# Tuning an antibody against a PhnB-like protein

The starting design is an antibody Fv that sits across a helix, strands and loops of a PhnB-like domain-containing protein from Pseudooceanicola. VH covers the helix and nearby loops, while VL lies along a strand. All structures and binding changes here come from computation, not measurement.

Target: MRVQPFLMFQGTAAEAAETYAGLFPDGSFRIEQAGPDGEAMLLKVSIGGQDLSFLESPVPHAFGFTPTFSLKVDCDTRAEVDHLYGALIDGGSALMELGEYPFSPWYGWLTDRFGLSWQIGISPTE

Starting design: VH: QVQLVQSGAEVKKPGSSVKVSCKASGYTFKYLYIHWVRQAPGQGLEWIGYIILANGNTEYNQKFKDKATITADESTNTAYMELSSLRSEDTAVYYCARLHPLDDYWGQGTLVTVSS VL: DIQMTQSPSTLSASVGDRVTITCSASSSVFLLHWYQQKPGKAPKLLIYTASNLQSGVPARFSGSGSGTEFTLTISSLQPDDFATYYCHQGFGGQRTFGQGTKVEVK

Modelled complex:
Amino acid sequence: MRVQPFLMFQGTAAEAAETYAGLFPDGSFRIEQAGPDGEAMLLKVSIGGQDLSFLESPVPHAFGFTPTFSLKVDCDTRAEVDHLYGALIDGGSALMELGEYPFSPWYGWLTDRFGLSWQIGISPTE
Amino acid sequence: QVQLVQSGAEVKKPGSSVKVSCKASGYTFKYLYIHWVRQAPGQGLEWIGYIILANGNTEYNQKFKDKATITADESTNTAYMELSSLRSEDTAVYYCARLHPLDDYWGQGTLVTVSS
Amino acid sequence: DIQMTQSPSTLSASVGDRVTITCSASSSVFLLHWYQQKPGKAPKLLIYTASNLQSGVPARFSGSGSGTEFTLTISSLQPDDFATYYCHQGFGGQRTFGQGTKVEVK
């Protein structure tokens, strides 16, 4: 039995999958199901050792991603944090600006241009 | 060690514009946020917006989106705020600031006076 | 956008008084901060994340609260504490200050 995060997008699933896969050294994605014109409907994404599924919603919804759910990235260096944060903040907005905090020497919390929430930082010691 | 130094006071006529500068020095983060906050005489603090110096990304308080334009020159670590179509109610002290819990710094303020 | 309402707007007090200022938010606030401002000066951060004293702030200042209701307390008012106090919502892209509370000599 295995749990896999399953994310539904509303028009941006393929762009998001490609964007995220390109940001992680071992990142990859594939189209699992395509529509009649070759458009991606279901994608498998692998980033940071985590397998994800991205669904392109077939219909519009009044709800979307909220910061209640985030992908949390535990980085080893400030350079890794800056790389991910810089790429994801473009077209997005900060929830907590990148910087030092009592719980992390380098951390930021953002909603990216696709609406997904990310927490990116150096893990605290202990 | 981080300092935010603003340009000097300005006296302007109604209908004109003004551009206030804010130079960051000391330790510079790649994604430093510079916020702008105004305070009219005898009034409270109002958040205007911010810019990220590294990429020029901005966010505005809706109240000010047609009044203020925030820009940056990353090469000089300087943020700018331009106020357009000035009116007497735009008379205020304008601060730039880093609004971060462990790293909170404010510029000295720039008084902009709009009078006929 | 989260609206912040401080109470009272003005407070007259004497040295030695216990002073309490409240800040009510229109929705839950994660990063609530308190600032002190004296005439002609930029605001100074006193308390971050509801209850943590900034370095160099006297122990007579304390903060409490969560969700939508927050309190700044000065346990024994000193002459240096006559100032205007602002709460500030620091979470998210939008920032909001309360309207301020002026603490003045009775």
């Amino acid at each position: 039995m295995r749990v896999q995060p399953f994310l539904m997008f509303q028009g941006t699933a393929a762009e998001a999958a490609e964007t995220y896969a390109g940001l992680f050294p071992d990142g990859s994605f594939r189209i699992e199901q395509a529509g009649p014109d070759g458009e991606a409907m279901l994608l498998k994404v692998s980033i940071g050792g985590q397998d994800l599924s991205f669904l392109e919603s077939p219909v519009p919804h009044a709800f979307g991603f909220t910061p209640t759910f985030s992908l949390k990235v535990d980085c080893d260096t400030r350079a890794e944090v800056d790389h991910l944060y810089g790429a994801l903040i473009d077209g997005g907005s900060a929830l907590m600006e990148l910087g030092e905090y009592p719980f992390s020497p380098w951390y930021g919390w953002l909603t990216d241009r696709f609406g997904l929430s990310w927490q990116i930082g150096i893990s605290p010691t202990e | 060690q981080v300092q935010l130094v603003q340009s000097g006071a300005e006296v302007k006529k109604p209908g004109s514009s003004v551009k206030v500068s804010c130079k960051a020095s000391g330790y510079t983060f790649k994604y430093l946020y510079i916020h702008w906050v105004r305070q009219a005489p005898g009034q409270g603090l109002e958040w205007i917006g911010y810019i990220i110096l590294a990429n020029g990304n901005t966010e505005y308080n809706q109240k000010f989106k047609d009044k203020a334009t925030i820009t940056a020159d990353e090469s000089t670590n300087t943020a700018y705020m331009e106020l357009s179509s000035l009116r007497s109610e735009d008379t205020a002290v304008y601060y730039c600031a880093r609004l971060h819990p462990l790293d909170d710094y404010w510029g000295q303020g720039t008084l902009v006076t709009v009078s006929s | 956008d989260i609206q912040m309402t401080q109470s009272p707007s003005t407070l007259s007090a004497s040295v030695g008084d216990r002073v309490t200022i409240t800040c009510s938010a229109s929705s839950s606030v994660f990063l609530l901060h308190w600032y002190q401002q004296k005439p002609g000066k930029a605001p100074k951060l006193l308390i971050y994340t509801a209850s943590n004293l900034q370095s160099g702030v006297p122990a007579r200042f304390s903060g409490s609260g969560s969700g939508t209701e927050f309190t700044l307390t000065i346990s024994s008012l000193q002459p240096d504490d006559f100032a205007t106090y602002y709460c500030h919502q620091g979470f998210g892209g939008q920032r909001t200050f309360g309207q301020g509370t002026k603490v003045e000599v009775k």

Numbering runs sequentially along each chain. Antibody residues are labelled VH or VL, and all others belong to the target. At the centre, the target's Glu97 meets VH His35 and VL Arg95, while VL Phe91 rests on Leu95, Met96 and Trp109. Each mutant is built on and compared with the template, the best design so far.

## 1. What do VH N57K and VL G93M do together?

VH Asn57 hydrogen-bonds to the backbone of Ile89, and VL Gly93 pairs backbone to backbone with Ala94.

Result: The mutant is predicted to bind far worse, with no reliable placement. Either longer side chain could disturb these close contacts.

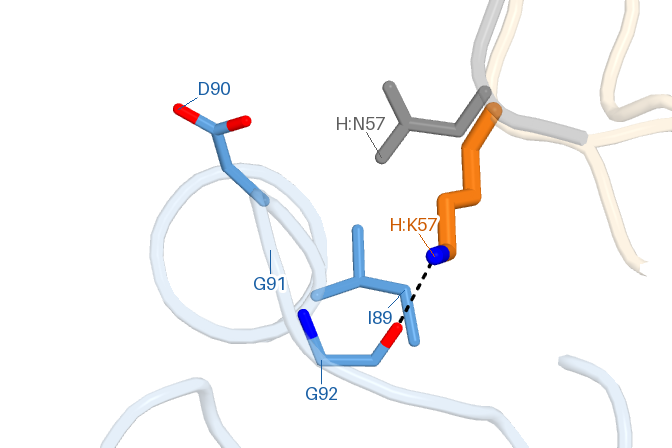
VH N57K near target Ile89 to Gly92, with the old side chain gray, the new one orange and the target blue. The close-ups each come from a single predicted structure, whose polar contacts are dashed; some don't hold up in repeat predictions, and the text doesn't count them.

## 2. How does VL G90N fare?

VL Gly90 only grazes Leu95.

Result: Predicted binding is far worse, and the pose becomes uncertain. The loop may lack room for a side chain here, or need glycine's flexibility.

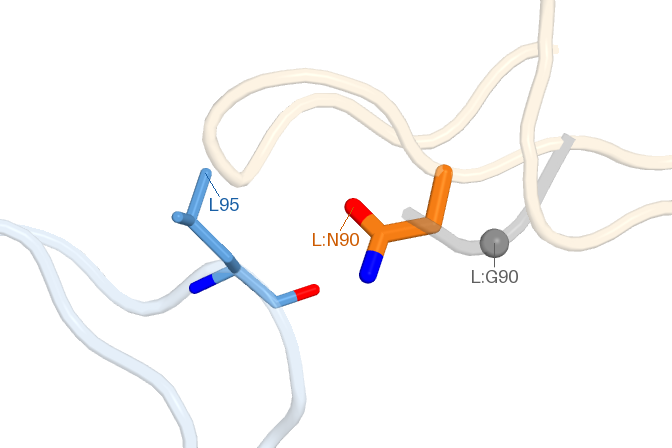
VL G90N laid onto the template's pose, beside target Leu95.

## 3. What happens with VH Y31K?

VH Tyr31 lies against Asp82 and Gly86 in the helix, and against Leu98.

Result: This mutant is predicted to bind far worse and cannot be placed confidently. Lysine could pair with aspartate, but probably replaces the ring's broad surface poorly.

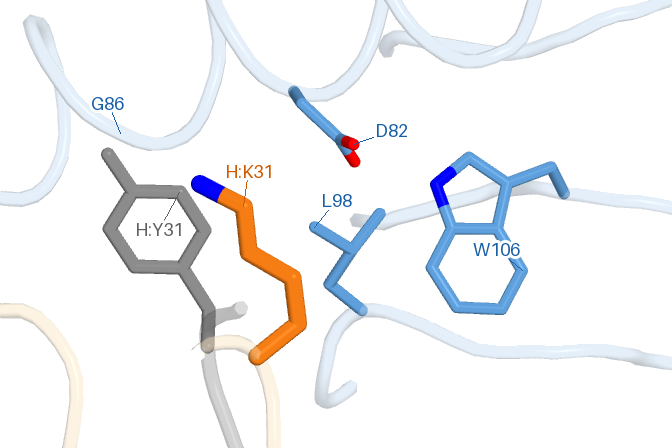
VH Y31K near target Asp82, Gly86, Leu98 and Trp106.

## 4. What does VH P101L do?

VH Pro101, in CDR-H3, rests on the target's Tyr101.

Result: It is predicted to bind better and becomes the template. VH Leu101 touches both Tyr101 and Pro102, while packing against Glu100 passes from VH His100 to VH Leu102. The longer hydrophobic side chain likely fits this target loop more fully.

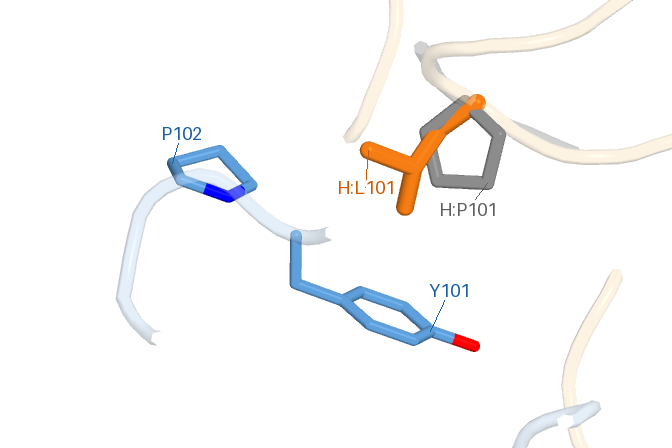
VH P101L beside target Tyr101 and Pro102.

## 5. What about VL G92F?

VL Gly92 shares a backbone hydrogen bond with Leu95.

Result: Binding is predicted to be far worse, and no dependable pose emerges. A bulky ring may keep the two backbones apart.

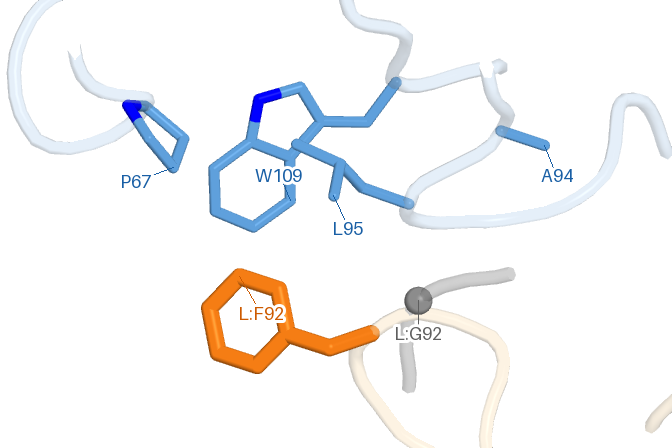
VL G92F near target Pro67, Ala94, Leu95 and Trp109.

## 6. How does VH Y33W fare?

VH Tyr33 hydrogen-bonds to Tyr85 and sits against Ala94 and Glu97.

Result: The tryptophan version is predicted to bind worse. Its contacts are uncertain, but the double ring may be too large for this spot.

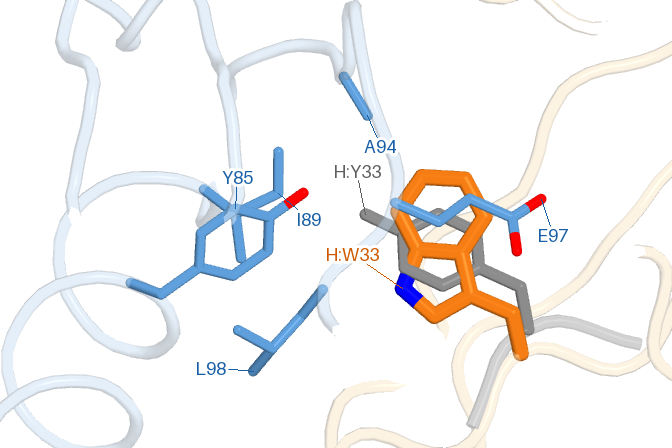
VH Y33W among target Tyr85, Ile89, Ala94 and Glu97.

## 7. What comes of pairing VH F29W with VH Y33F?

VH Phe29 leans on Trp106. VH Tyr33 loses the hydroxyl that bonds to Tyr85.

Result: The pair is predicted to bind better, and both changes enter the template. VH Trp29 stays on Trp106, and VH Phe33 packs against Tyr85, Ala94 and Glu97. VH Ile52 gains Ile89, though VH Tyr31 loses Asp82 and Leu98. Nonpolar packing may outweigh the lost bond, but this mutant alone cannot divide the credit.

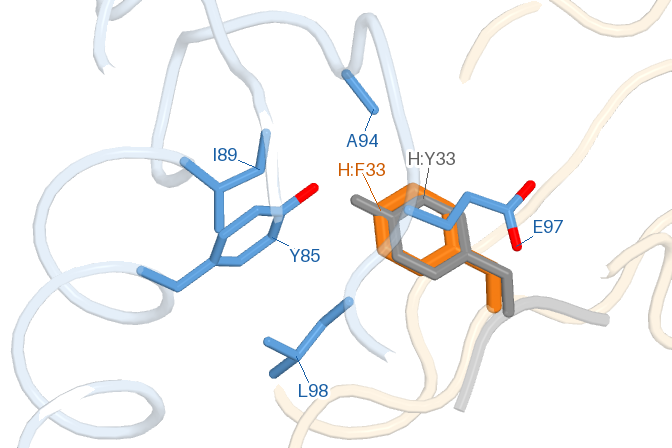
VH Y33F among target Tyr85, Ile89, Ala94 and Glu97.

## 8. What does VH Y31K do on this template?

VH Tyr31 now touches only Gly86.

Result: Once again, it is predicted to bind far worse. The lysine reaches Asp82 and Leu98 but forms no salt bridge, so it may be partly burying a charge for little return.

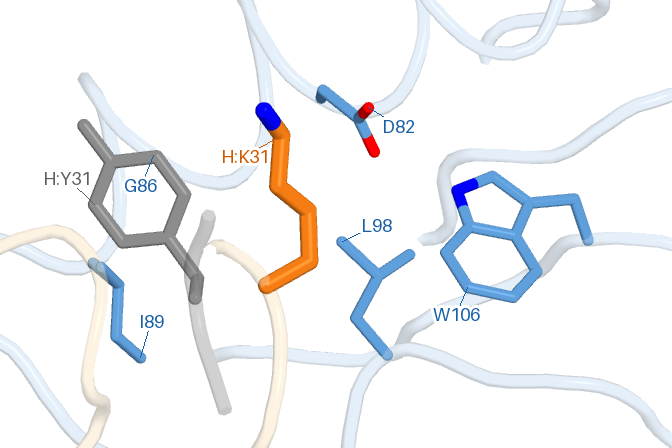
VH Y31K near target Asp82, Gly86, Ile89 and Leu98.

## 9. What happens with VH H35Y?

VH His35 hydrogen-bonds to Glu97 and packs against it.

Result: Predicted binding is worse. Tyrosine keeps the hydrogen bond, but VL Arg95 loses its salt bridge to Glu97 and VL Gly93 its bond to Ala94. VH Tyr50 bonds to Ala94 instead, and VH Tyr31 regains Asp82 and Leu98. The larger ring seems to unsettle the centre of the interface.

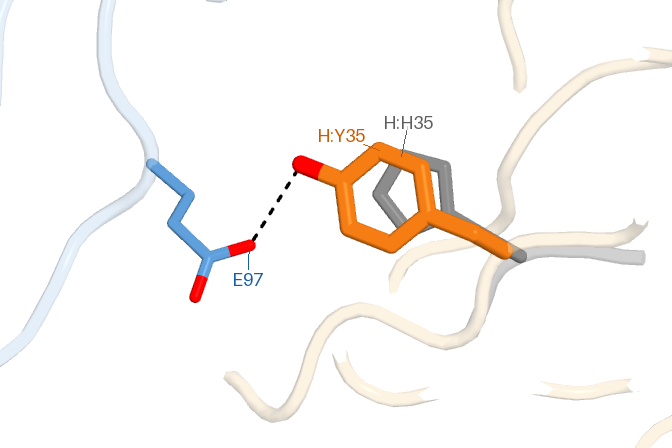
VH H35Y beside target Glu97.

## 10. How does VH T28Y fare?

VH Thr28 hydrogen-bonds to Arg78 in the helix.

Result: The mutant is predicted to bind worse. Tyrosine finds no lasting partner, and the lost bond probably costs more than VH Tyr31 gains by touching Leu98.

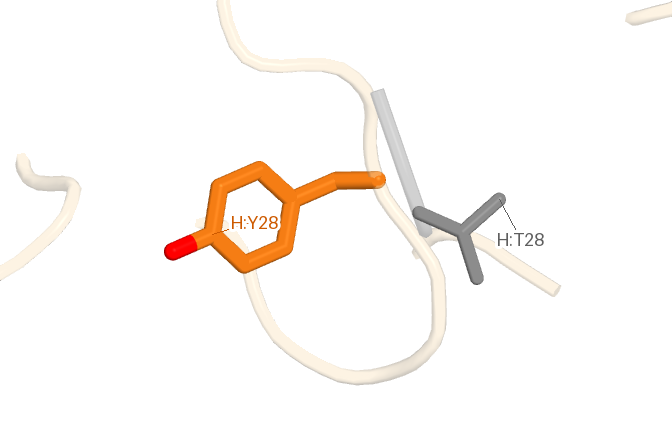
VH T28Y with the template laid onto the new pose and no target residue close enough to draw.

## 11. What about VL L31Y?

VL Leu31 rests against Met96.

Result: It is predicted to bind worse. Tyrosine touches Met96 too, so the contacts do not explain the drop.

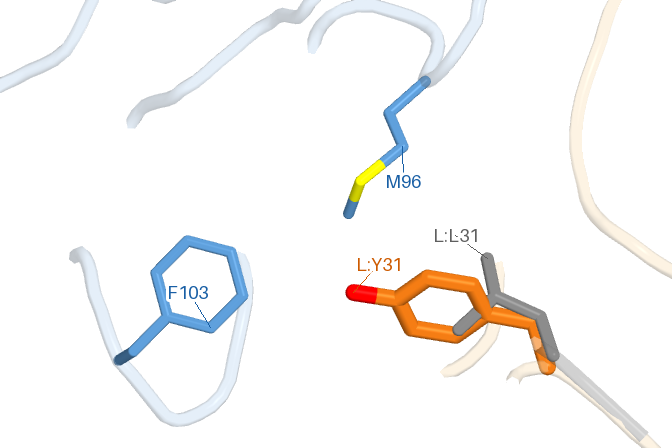
VL L31Y near target Met96 and Phe103.

## 12. What does the reversion VH W29F show?

VH Trp29 lies on Trp106, and this change restores the original residue.

Result: The mutant is predicted to bind about as well, and the template keeps tryptophan. Phenylalanine also meets Trp106, while VH Tyr31 recovers Asp82 and Leu98. This points to VH Y33F as the source of mutant 7's gain.

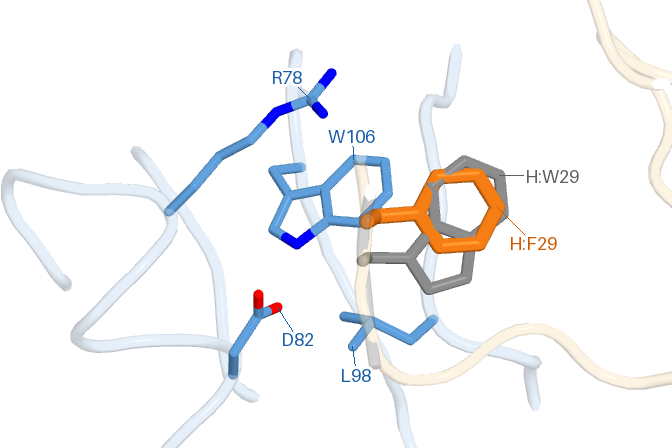
VH W29F near target Arg78, Asp82, Leu98 and Trp106.

## 13. What does VH R98S do?

VH Arg98 only brushes Glu97, Leu98 and Gly99.

Result: Binding is predicted to be far worse. Serine makes no stable contact, VH Asp103 ends up near the like-charged Glu100, VH Ile52 loses Ile89, and VH Leu101 loses Pro102. Arginine likely supports the loop and offsets the surrounding negative charge.

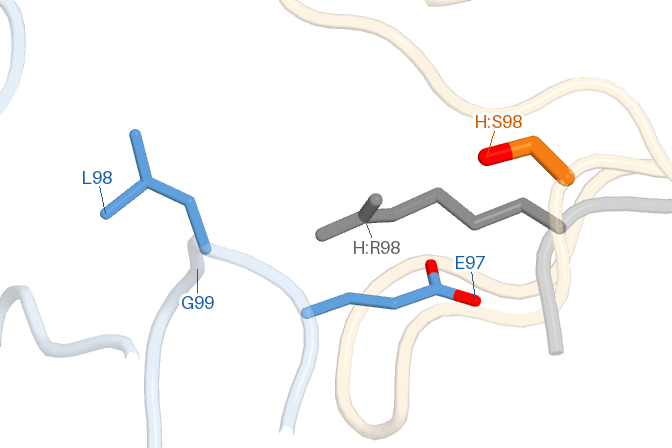
VH R98S near target Glu97, Leu98 and Gly99.

## 14. How do VH W29M and VL G93P fare together?

VH Trp29 contacts Trp106, and VL Gly93 bonds to the backbone of Ala94.

Result: This pair is predicted to bind better, and both are carried forward. Methionine stays on Trp106, while proline, which lacks a backbone NH, gives up the bond and rests on Ser93. VH Tyr50 now bonds to the Ala94 backbone, and VH Tyr31 regains Asp82 and Leu98. A stiffer VL loop or easier packing near the helix could be responsible, as neither change is tested alone.

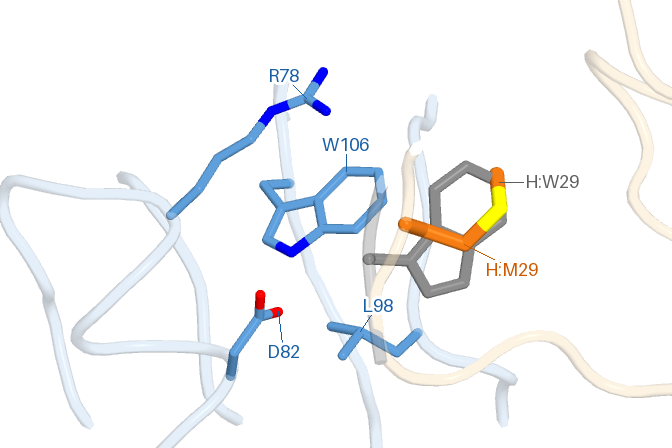
VH W29M near target Arg78, Asp82, Leu98 and Trp106.

## 15. What happens with VH A54S?

VH Ala54, in CDR-H2, has no consistent contact with the target.

Result: The serine mutant is predicted to bind better and becomes the template. Serine has no steady partner either, but VH Tyr50 adds packing against Ala94, and VL Arg95 trades its Glu97 salt bridge for a bond to the Ala94 backbone. The effect appears indirect, and its cause is unclear.

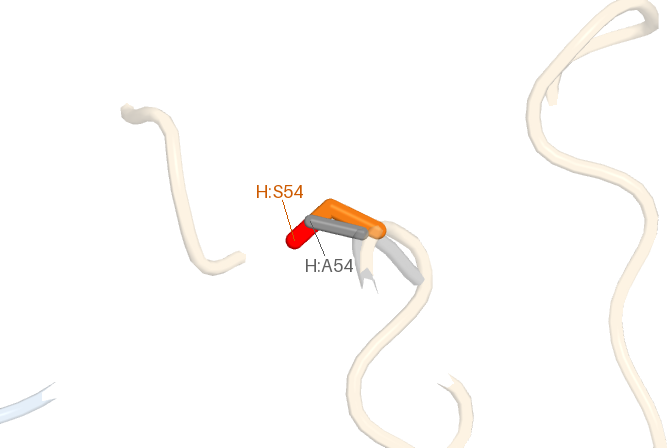
VH A54S, with no target residue close enough to draw.

## 16. What do VH E59S and VL G90L do together?

VH Glu59 hydrogen-bonds to Ser93, and VL Gly90 lightly touches Leu95.

Result: The mutant is predicted to bind far worse. The new residues only graze those same partners, and VH Leu102 loses Tyr101. Mutant 2 casts suspicion on replacing the glycine, though the lost hydrogen bond may also matter.

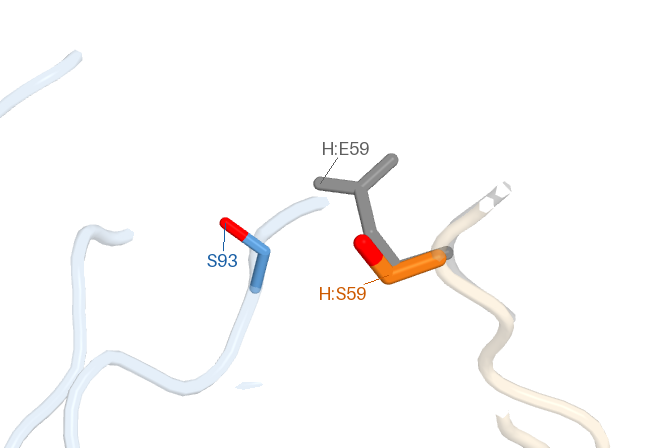
VH E59S beside target Ser93.

## The best design

Mutant 15 is the best overall and is predicted to bind far better than the start, with a confidently modelled interface. It carries VH F29M, Y33F, A54S and P101L, plus VL G93P.

Final design: VH: QVQLVQSGAEVKKPGSSVKVSCKASGYTMKYLFIHWVRQAPGQGLEWIGYIILSNGNTEYNQKFKDKATITADESTNTAYMELSSLRSEDTAVYYCARLHLLDDYWGQGTLVTVSS VL: DIQMTQSPSTLSASVGDRVTITCSASSSVFLLHWYQQKPGKAPKLLIYTASNLQSGVPARFSGSGSGTEFTLTISSLQPDDFATYYCHQGFGPQRTFGQGTKVEVK

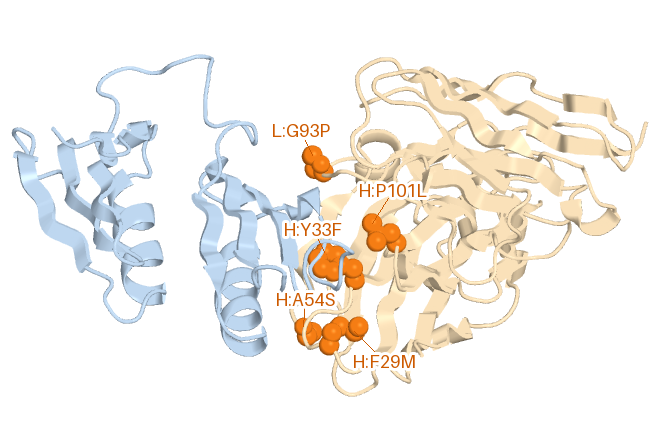
The final complex, with the target pale blue, the antibody pale orange and the side chains that differ from the start as orange spheres.

## What this target wants

The predictions favor hydrophobic packing around a polar centre. That means tyrosine at VH 31 against the helix, phenylalanine at VH 33 beside Tyr85, and leucine at VH 101 on Tyr101 and at VL 31 on Met96. VH 29 is more forgiving, with phenylalanine, tryptophan and methionine all reaching Trp106. VL Phe91, VH His100 and VH Leu102 also carry the interface, though none is varied here.

At the centre, Glu97 is best served by VH His35 and VH Arg98, which forms a salt bridge with it in the final model. Along the stretch from Ile89 to Leu95, hydrogen bonds come from VH Tyr50, VH Asn57, VH Glu59, VL Gly92 and VL Arg95, mostly to the target's backbone.

The predictions argue against lysine at VH 31, bulkier residues at VH 28, 33 and 35, and replacing the glycines at VL 90 and 92, although VL 93 accepts proline. Light contact does not make a position free to change: VL Gly90 and VH Arg98 hardly touch the target in their templates, yet replacing either sharply weakens predicted binding.